# Nanobody substitutions against a bacterial ferredoxin domain

The target was a bacterial (2Fe-2S) ferredoxin domain-containing protein. Its site comprised several β-strands, one face of a helix and the neighbouring loops, and the binder was a 124-residue nanobody (VHH).

Target sequence: MNYRYGEYVMTIAICIGSSCHLKGSEELVTMFEKAIEENGLQDRIELVGSFCLSRCNREGVTIKVDDKIYPGINRENFGLFFRDVILTQFK

Starting nanobody: QVQLQESGGGLVQTGGSLRLSCKASGRTSRINVMAWSRQAPGKQREFVASILVRRGSTYYSGSVKGRFTVSRDNAKETVYLQMNDLKPEDSAVYYCAAIVLVLRGSGSRFEIYWGRGTQVTVSS

Here is the predicted structure of the unmutated complex.
Amino acid sequence: MNYRYGEYVMTIAICIGSSCHLKGSEELVTMFEKAIEENGLQDRIELVGSFCLSRCNREGVTIKVDDKIYPGINRENFGLFFRDVILTQFK
Amino acid sequence: QVQLQESGGGLVQTGGSLRLSCKASGRTSRINVMAWSRQAPGKQREFVASILVRRGSTYYSGSVKGRFTVSRDNAKETVYLQMNDLKPEDSAVYYCAAIVLVLRGSGSRFEIYWGRGTQVTVSS
């Protein structure tokens, strides 16, 4: 159920499990919160933590957007990911 | 600060059922996810099930899907794990977790609070 009062509400889950964790998840949490705030999406995106579902790798953190899983998200690709995967859902 | 207390563990025969409870206390209004994990001797702790507090969406590991159900009683700030059709490989210490998003001016992070665990033993 992705809607509240007829508005789409996206859930972004950031993997925080022990293997994905320390290398970039805290930095990504900050980057997501900042990007959400800068785009005025605080009421339309819920950022939650999630335990790793065995999709962690060295390339980056696993992110789940509603029902879709995106492994390998990191500082270098965050901007394109947010623009191309997240923001496009709110046009 | 969030405190978590599990209960409901015990010894049960293969094919049996147990219901675990986890009561949250303290600053519970900021919890956005409640989860269950388990750890068998000599193994790493593994994800079992989770529930999003606001939306109520539930998620399960493949090994328990169809047999376990996570649910939450908002009024009691309690999450449950109903475990049916139990197997010896389900034997483990089961841990409750609460995930809180901490917002700060200079950065944000998730904090994880763990319970002390409750032992589940499934006999052949």

All structures and binding outcomes here were computed, not measured. Numbering is sequential along each chain and follows no antibody scheme. Each candidate was made from, and compared with, the best design so far, called the parent. Substitutions always refer to the binder.

## 1. Phe110→Asn

Phe110, in CDR3, lay against target Ile14, Ile16, Val29, Leu47, Val48 and Gly49. A first look at Phe110→Asn predicted far weaker binding. The complex could not be modelled reliably, probably because a small polar amide cannot replace an aromatic ring in such hydrophobic surroundings.

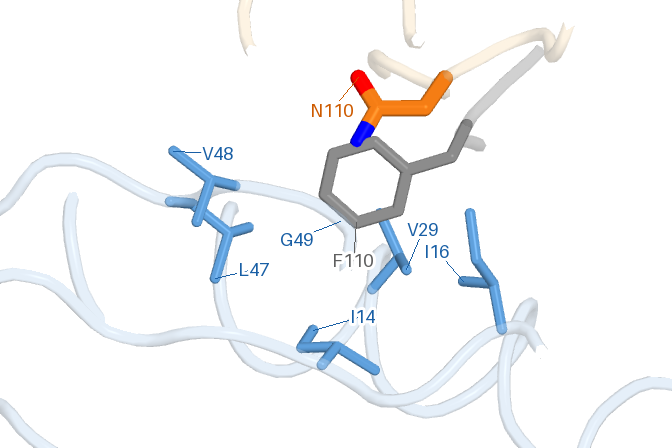
Phe110→Asn laid onto the parent's pose near target Ile14, Ile16 and Val29, with the old side chain gray, the new one orange and target residues blue. These views use one predicted model apiece and draw its polar contacts as dashes; the description keeps to bonds found in a majority of the models.

## 2. Ile112→Ala

Ile112, in CDR3, touched target Ile16 and Phe51. Ile112→Ala appeared inconsequential for predicted binding. Alanine still reached Phe51, so the lost Ile16 contact seemed dispensable. Ile112 was retained.

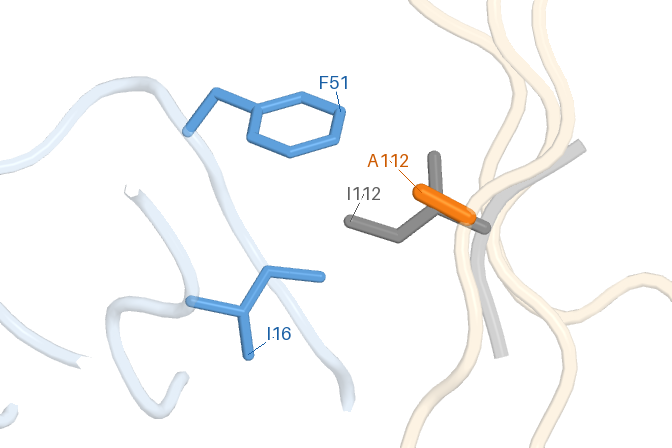
Ile112→Ala beside target Ile16 and Phe51.

## 3. Leu101→Ile and Phe110→Lys

In CDR3, Leu101 grazed target Val29, Glu33 and Leu47, while Phe110 occupied the hydrophobic patch. Following both substitutions, the binder was expected to bind far less tightly. No dependable pose emerged. Burying a lysine charge was the likelier cause, although the effects were not separated.

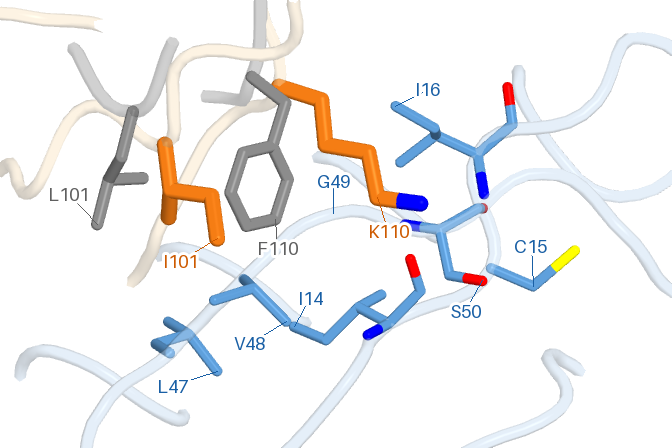
Phe110→Lys and Leu101→Ile laid onto the parent's pose near target Ile14, Ile16 and Leu47.

## 4. Ile99→Trp

Ile99, in CDR3, rested on target Ile16, Gly49 and Phe51. With Ile99→Trp, the modelled association deteriorated sharply. The binder's placement became uncertain, suggesting that the bulky indole did not fit this space.

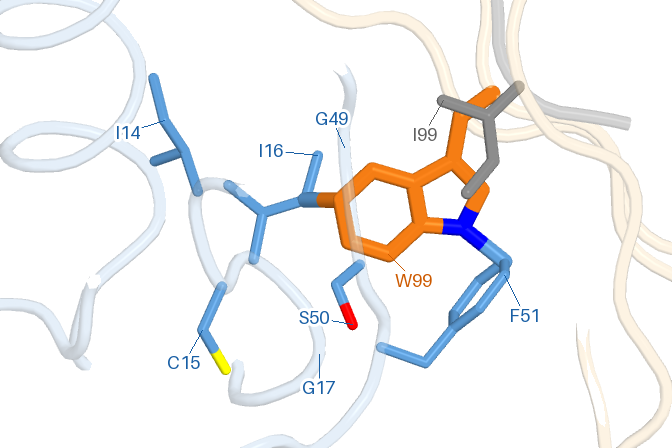
Ile99→Trp among target Ile16, Gly49 and Phe51.

## 5. Ser108→Ala

Ser108, in CDR3, hydrogen-bonded through its backbone to Thr30 on the target's helix. The binder bearing Ser108→Ala was predicted to stick better than the parent. Alanine kept that bond and added packing against target Val29 and Glu33, where a methyl group probably suited the surface better than a hydroxyl-bearing side chain. This candidate became the parent.

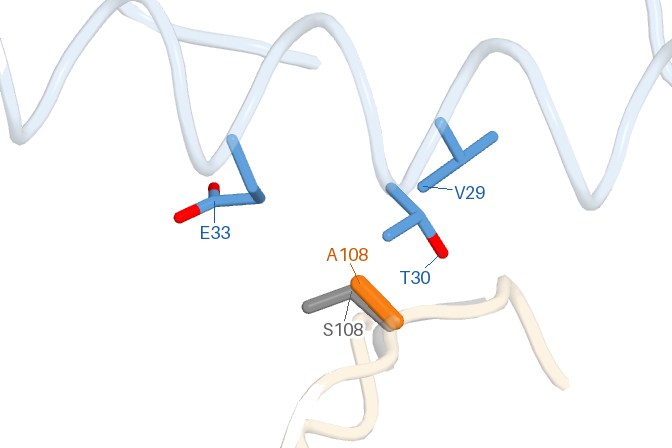
Ser108→Ala beside target Val29, Thr30 and Glu33.

## 6. Val33→Leu and Ile99→Met

Val33, in CDR1, contacted target Val48, and Ile99 contacted target Ile16, Gly49 and Phe51. In summary, the pair was a large predicted setback. Leu33 shifted to Phe51, Met99 kept isoleucine's partners, and the binder's Phe110 lost touch with target Ile14. The longer side chains may have disturbed the packing, but neither could be blamed individually.

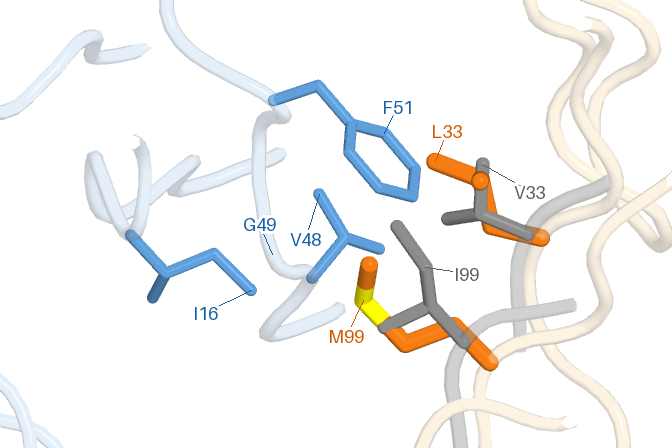
Val33→Leu and Ile99→Met near target Ile16, Val48, Gly49 and Phe51.

## 7. Asn32→Met

Asn32, in CDR1, hydrogen-bonded to the backbone of target Leu47 and leaned on Val48. On a quick pass, Asn32→Met seemed to hurt computed binding badly. No trustworthy complex resulted. Methionine lacks the amide, and probably left the strand's backbone without a polar partner.

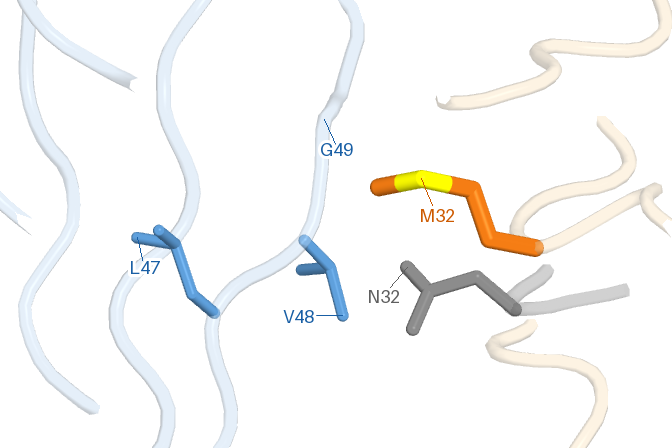
Asn32→Met beside target Leu47, Val48 and Gly49.

## 8. Arg30→Ser and Leu52→Glu

Arg30, in CDR1, had no persistent target contact, while Leu52, in CDR2, sat against target Val48. Together, the substitutions appeared neutral for predicted binding. Ser30 also stayed clear, Glu52 only brushed target Thr11 and Val48, and the binder's Arg55 gained packing on Thr11. Small gains and losses may have cancelled. Neither substitution was kept.

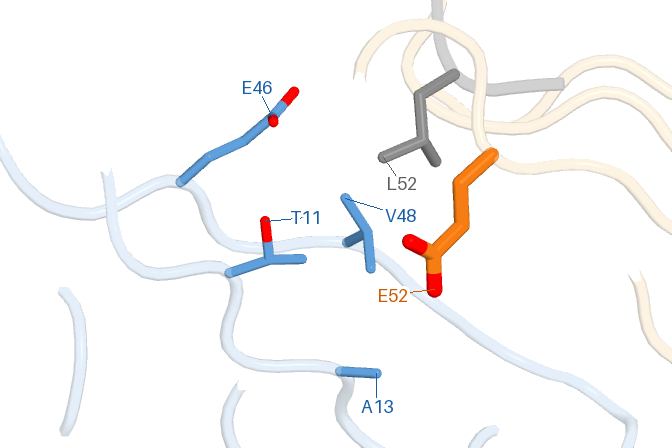
Leu52→Glu near target Thr11, Ala13, Glu46 and Val48.

## 9. Phe110→Leu

The parent's Phe110 spanned the patch from target Ile14 and Ile16 to Val29 and the Leu47–Gly49 strand. Following Phe110→Leu, much looser binding was expected. Leucine reached only Ile16 and Val29, and the binder's Arg54 lost its packing on target Glu46. Hydrophobicity alone was apparently insufficient without the ring's size and shape.

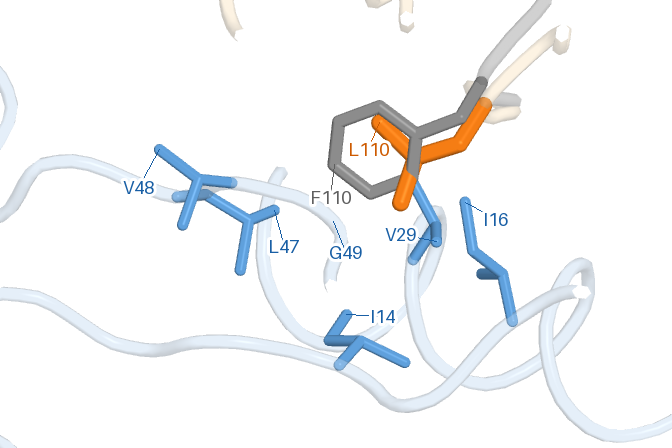
Phe110→Leu among target Ile14, Ile16, Val29 and Leu47.

## 10. Val33→Thr and Leu52→Glu

Val33 and Leu52 both packed against target Val48. With these two substitutions, the modelled association improved greatly. Thr33 hydrogen-bonded to the backbone of target Gly49, as the binder's Asn32 now did too. Glu52 rested on Val48, and the binder's Arg55 gained packing on target Thr11 and Asp66.

Threonine resembles valine in shape but adds a hydroxyl, a plausible match for exposed strand backbone. Glu52 had brought no gain in candidate 8, which pointed to Thr33 or to the combination, since Thr33 was never tested alone. This candidate became the parent.

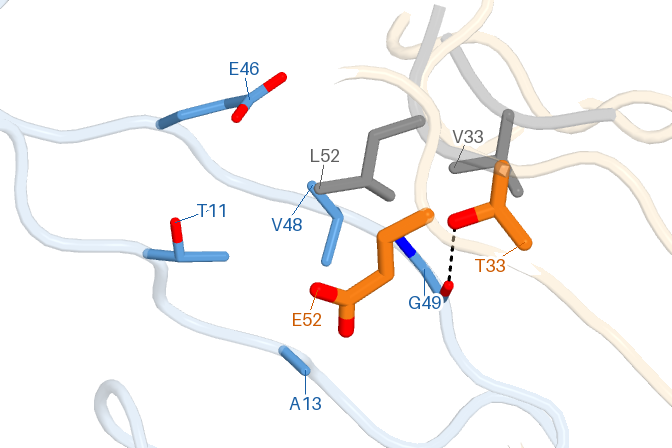
Val33→Thr and Leu52→Glu near target Thr11, Val48 and Gly49.

## 11. Glu52→Ile

Glu52 lay against target Val48. The binder bearing Glu52→Ile was predicted to stick far worse than the parent. Isoleucine still touched Val48, but the binder's Asn32 lost its bond to target Gly49, and Arg55 lost its packing on target Asp66 and its salt bridge with Asp67. New hydrogen bonds, from Arg55 to target Thr11 and from the Ser106 backbone to target Lys34, did not compensate.

Since leucine and glutamate had performed similarly alongside Val33, glutamate may have supported a polar network specific to the Thr33 design. Isoleucine's branched shape may also have fitted poorly.

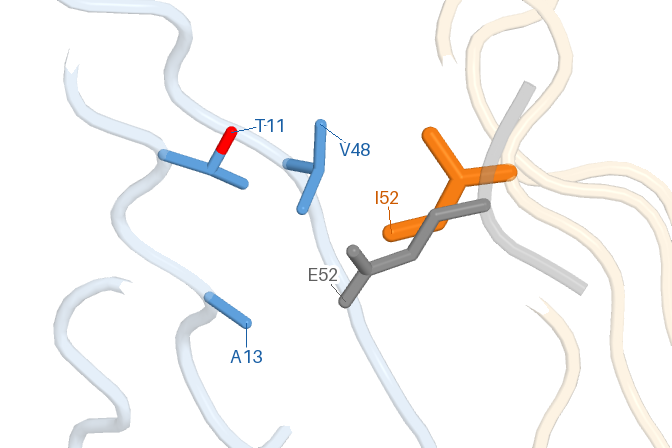
Glu52→Ile beside target Thr11, Ala13 and Val48.

## 12. Ile99→Leu

Ile99 nestled against target Ile16, Gly49 and Phe51. In summary, Ile99→Leu was a predicted setback. Leucine kept the same partners, and the binder's Tyr59 gained packing on target Leu53, so the contacts did not explain the decline. Together with the tryptophan and methionine results, it suggested a preference for isoleucine's particular shape.

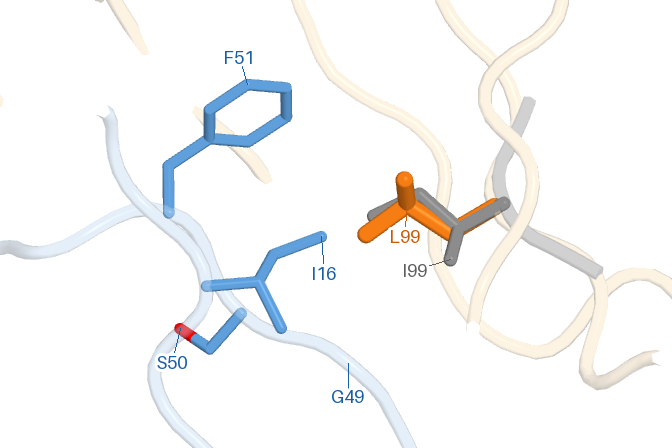
Ile99→Leu beside target Ile16, Gly49 and Phe51.

## 13. Phe110→Thr

Phe110 filled the hydrophobic space between the target's strands and helix residue Val29. A first look at Phe110→Thr predicted much weaker binding. The pose could not be established, probably because threonine was too short and polar to fill that space.

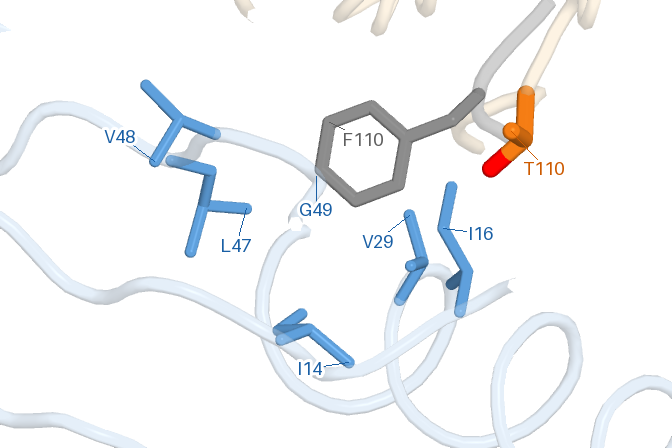
Phe110→Thr among target Ile14, Ile16, Val29 and Leu47.

## 14. Ser106→Gln

Ser106, in CDR3, only skimmed target Thr30 and Lys34. Ser106→Gln appeared to make no difference to computed binding. Glutamine touched the same residues just as lightly, consistent with a position at the interface's rim. Ser106 stayed.

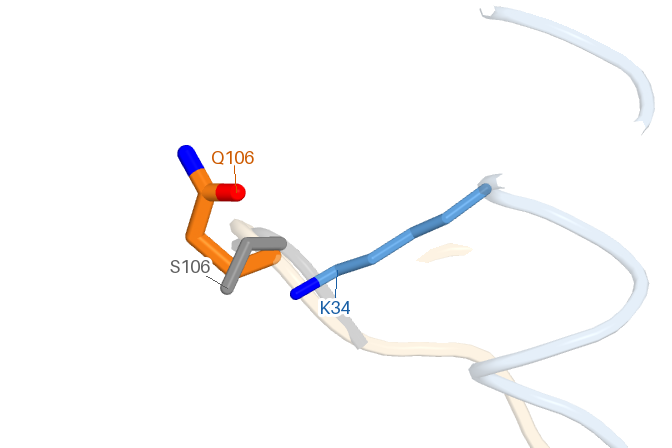
Ser106→Gln near target Lys34.

## 15. Asn32→Leu and Ala108→Val

Asn32 contacted target Val48 and bonded to the Gly49 backbone. Ala108 packed against target Val29 and Glu33, with its backbone bonded to Thr30. Following both substitutions, the binder was expected to bind far less tightly. No reliable arrangement was found. Losing the amide echoed candidate 7, but valine might also have crowded the helix, and the effects could not be separated.

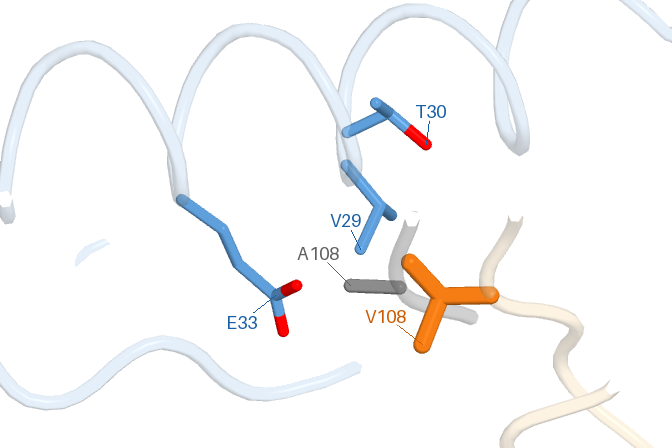
Ala108→Val beside target Val29, Thr30 and Glu33.

## 16. Arg54→Asn and Leu103→Asn

Arg54, in CDR2, touched target Glu46 and lay near the like-charged target Arg4. Leu103, in CDR3, rested on target Glu33. With both replaced by asparagine, the modelled association held steady. Asn54 kept its packing on Glu46 and added a hydrogen bond to it, while Asn103 disengaged and the binder's Ala108 lost contact with target Val29. Relief of repulsion may have offset the lost packing. The parent was retained.

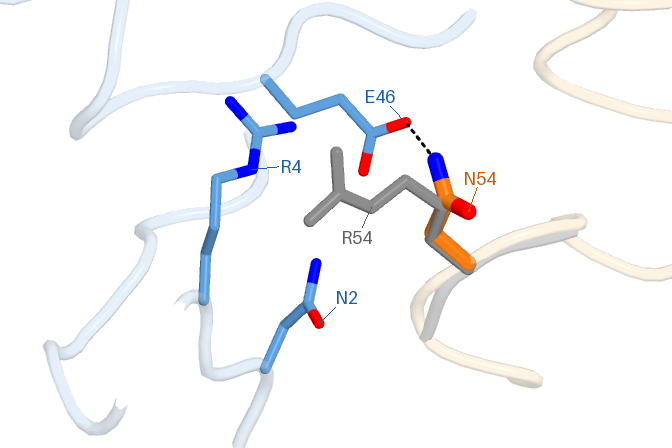
Arg54→Asn near target Asn2, Arg4 and Glu46.

## 17. Arg104→Pro

Arg104, in CDR3, made no lasting contact with the target. The binder bearing Arg104→Pro was predicted to stick about as well as the parent. Proline also stayed clear, and the loop apparently tolerated its rigidity. It was not carried forward.

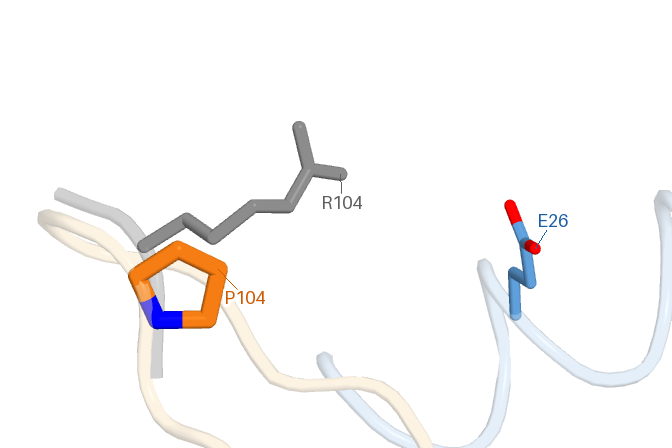
Arg104→Pro, shown with target Glu26.

## 18. Arg104→Asp

The parent's Arg104 again had no steady partner on the target. In summary, Arg104→Asp was predicted to be neutral. Aspartate found no partner either, suggesting that charge mattered little here. Arg104 stayed.

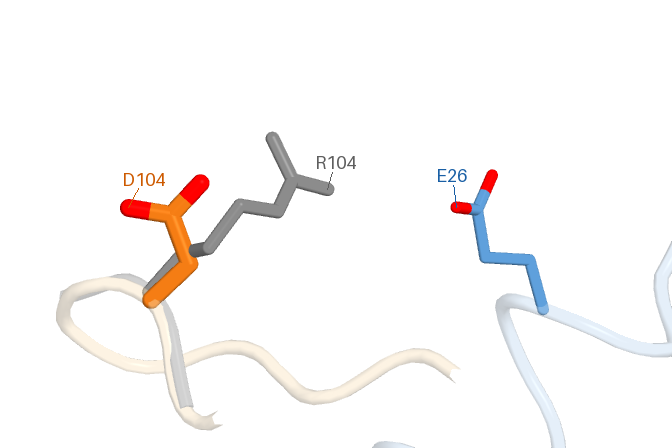
Arg104→Asp, shown with target Glu26.

## The best design and what the predictions favored

Candidate 10 was the best overall, carrying Val33→Thr, Leu52→Glu and Ser108→Ala. Its interface was modelled with confidence, and its predicted binding was far better than the starting nanobody's.

Final nanobody: QVQLQESGGGLVQTGGSLRLSCKASGRTSRINTMAWSRQAPGKQREFVASIEVRRGSTYYSGSVKGRFTVSRDNAKETVYLQMNDLKPEDSAVYYCAAIVLVLRGSGARFEIYWGRGTQVTVSS

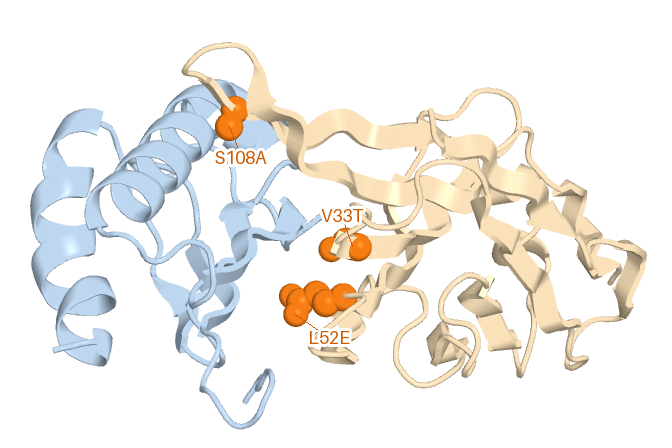
The final complex, with the target pale blue, the binder pale orange and side chains that differ from the start as orange spheres.

The predictions favored a closely fitted hydrophobic core. Binder position 110 called for phenylalanine's broad ring against target Ile14, Ile16, Val29 and the Leu47–Gly49 strand, and position 99 for isoleucine against target Ile16, Gly49 and Phe51. At position 108, a small nonpolar alanine suited the helix.

Beside that core, they favored polar partners for the target's backbone: Asn32 and Thr33 bonded to Gly49, accompanied by Glu52, while the binder's Arg55 formed salt bridges with target Asp66 and Asp67. Binder positions 30, 54, 103, 104, 106 and 112 tolerated the changes tried, some only as pairs, without gain.

The changes to avoid, on these predictions, were smaller, polar or charged residues at 110, bulkier or differently branched ones at 99, hydrophobic replacements for Asn32, and isoleucine at 52 alongside Thr33.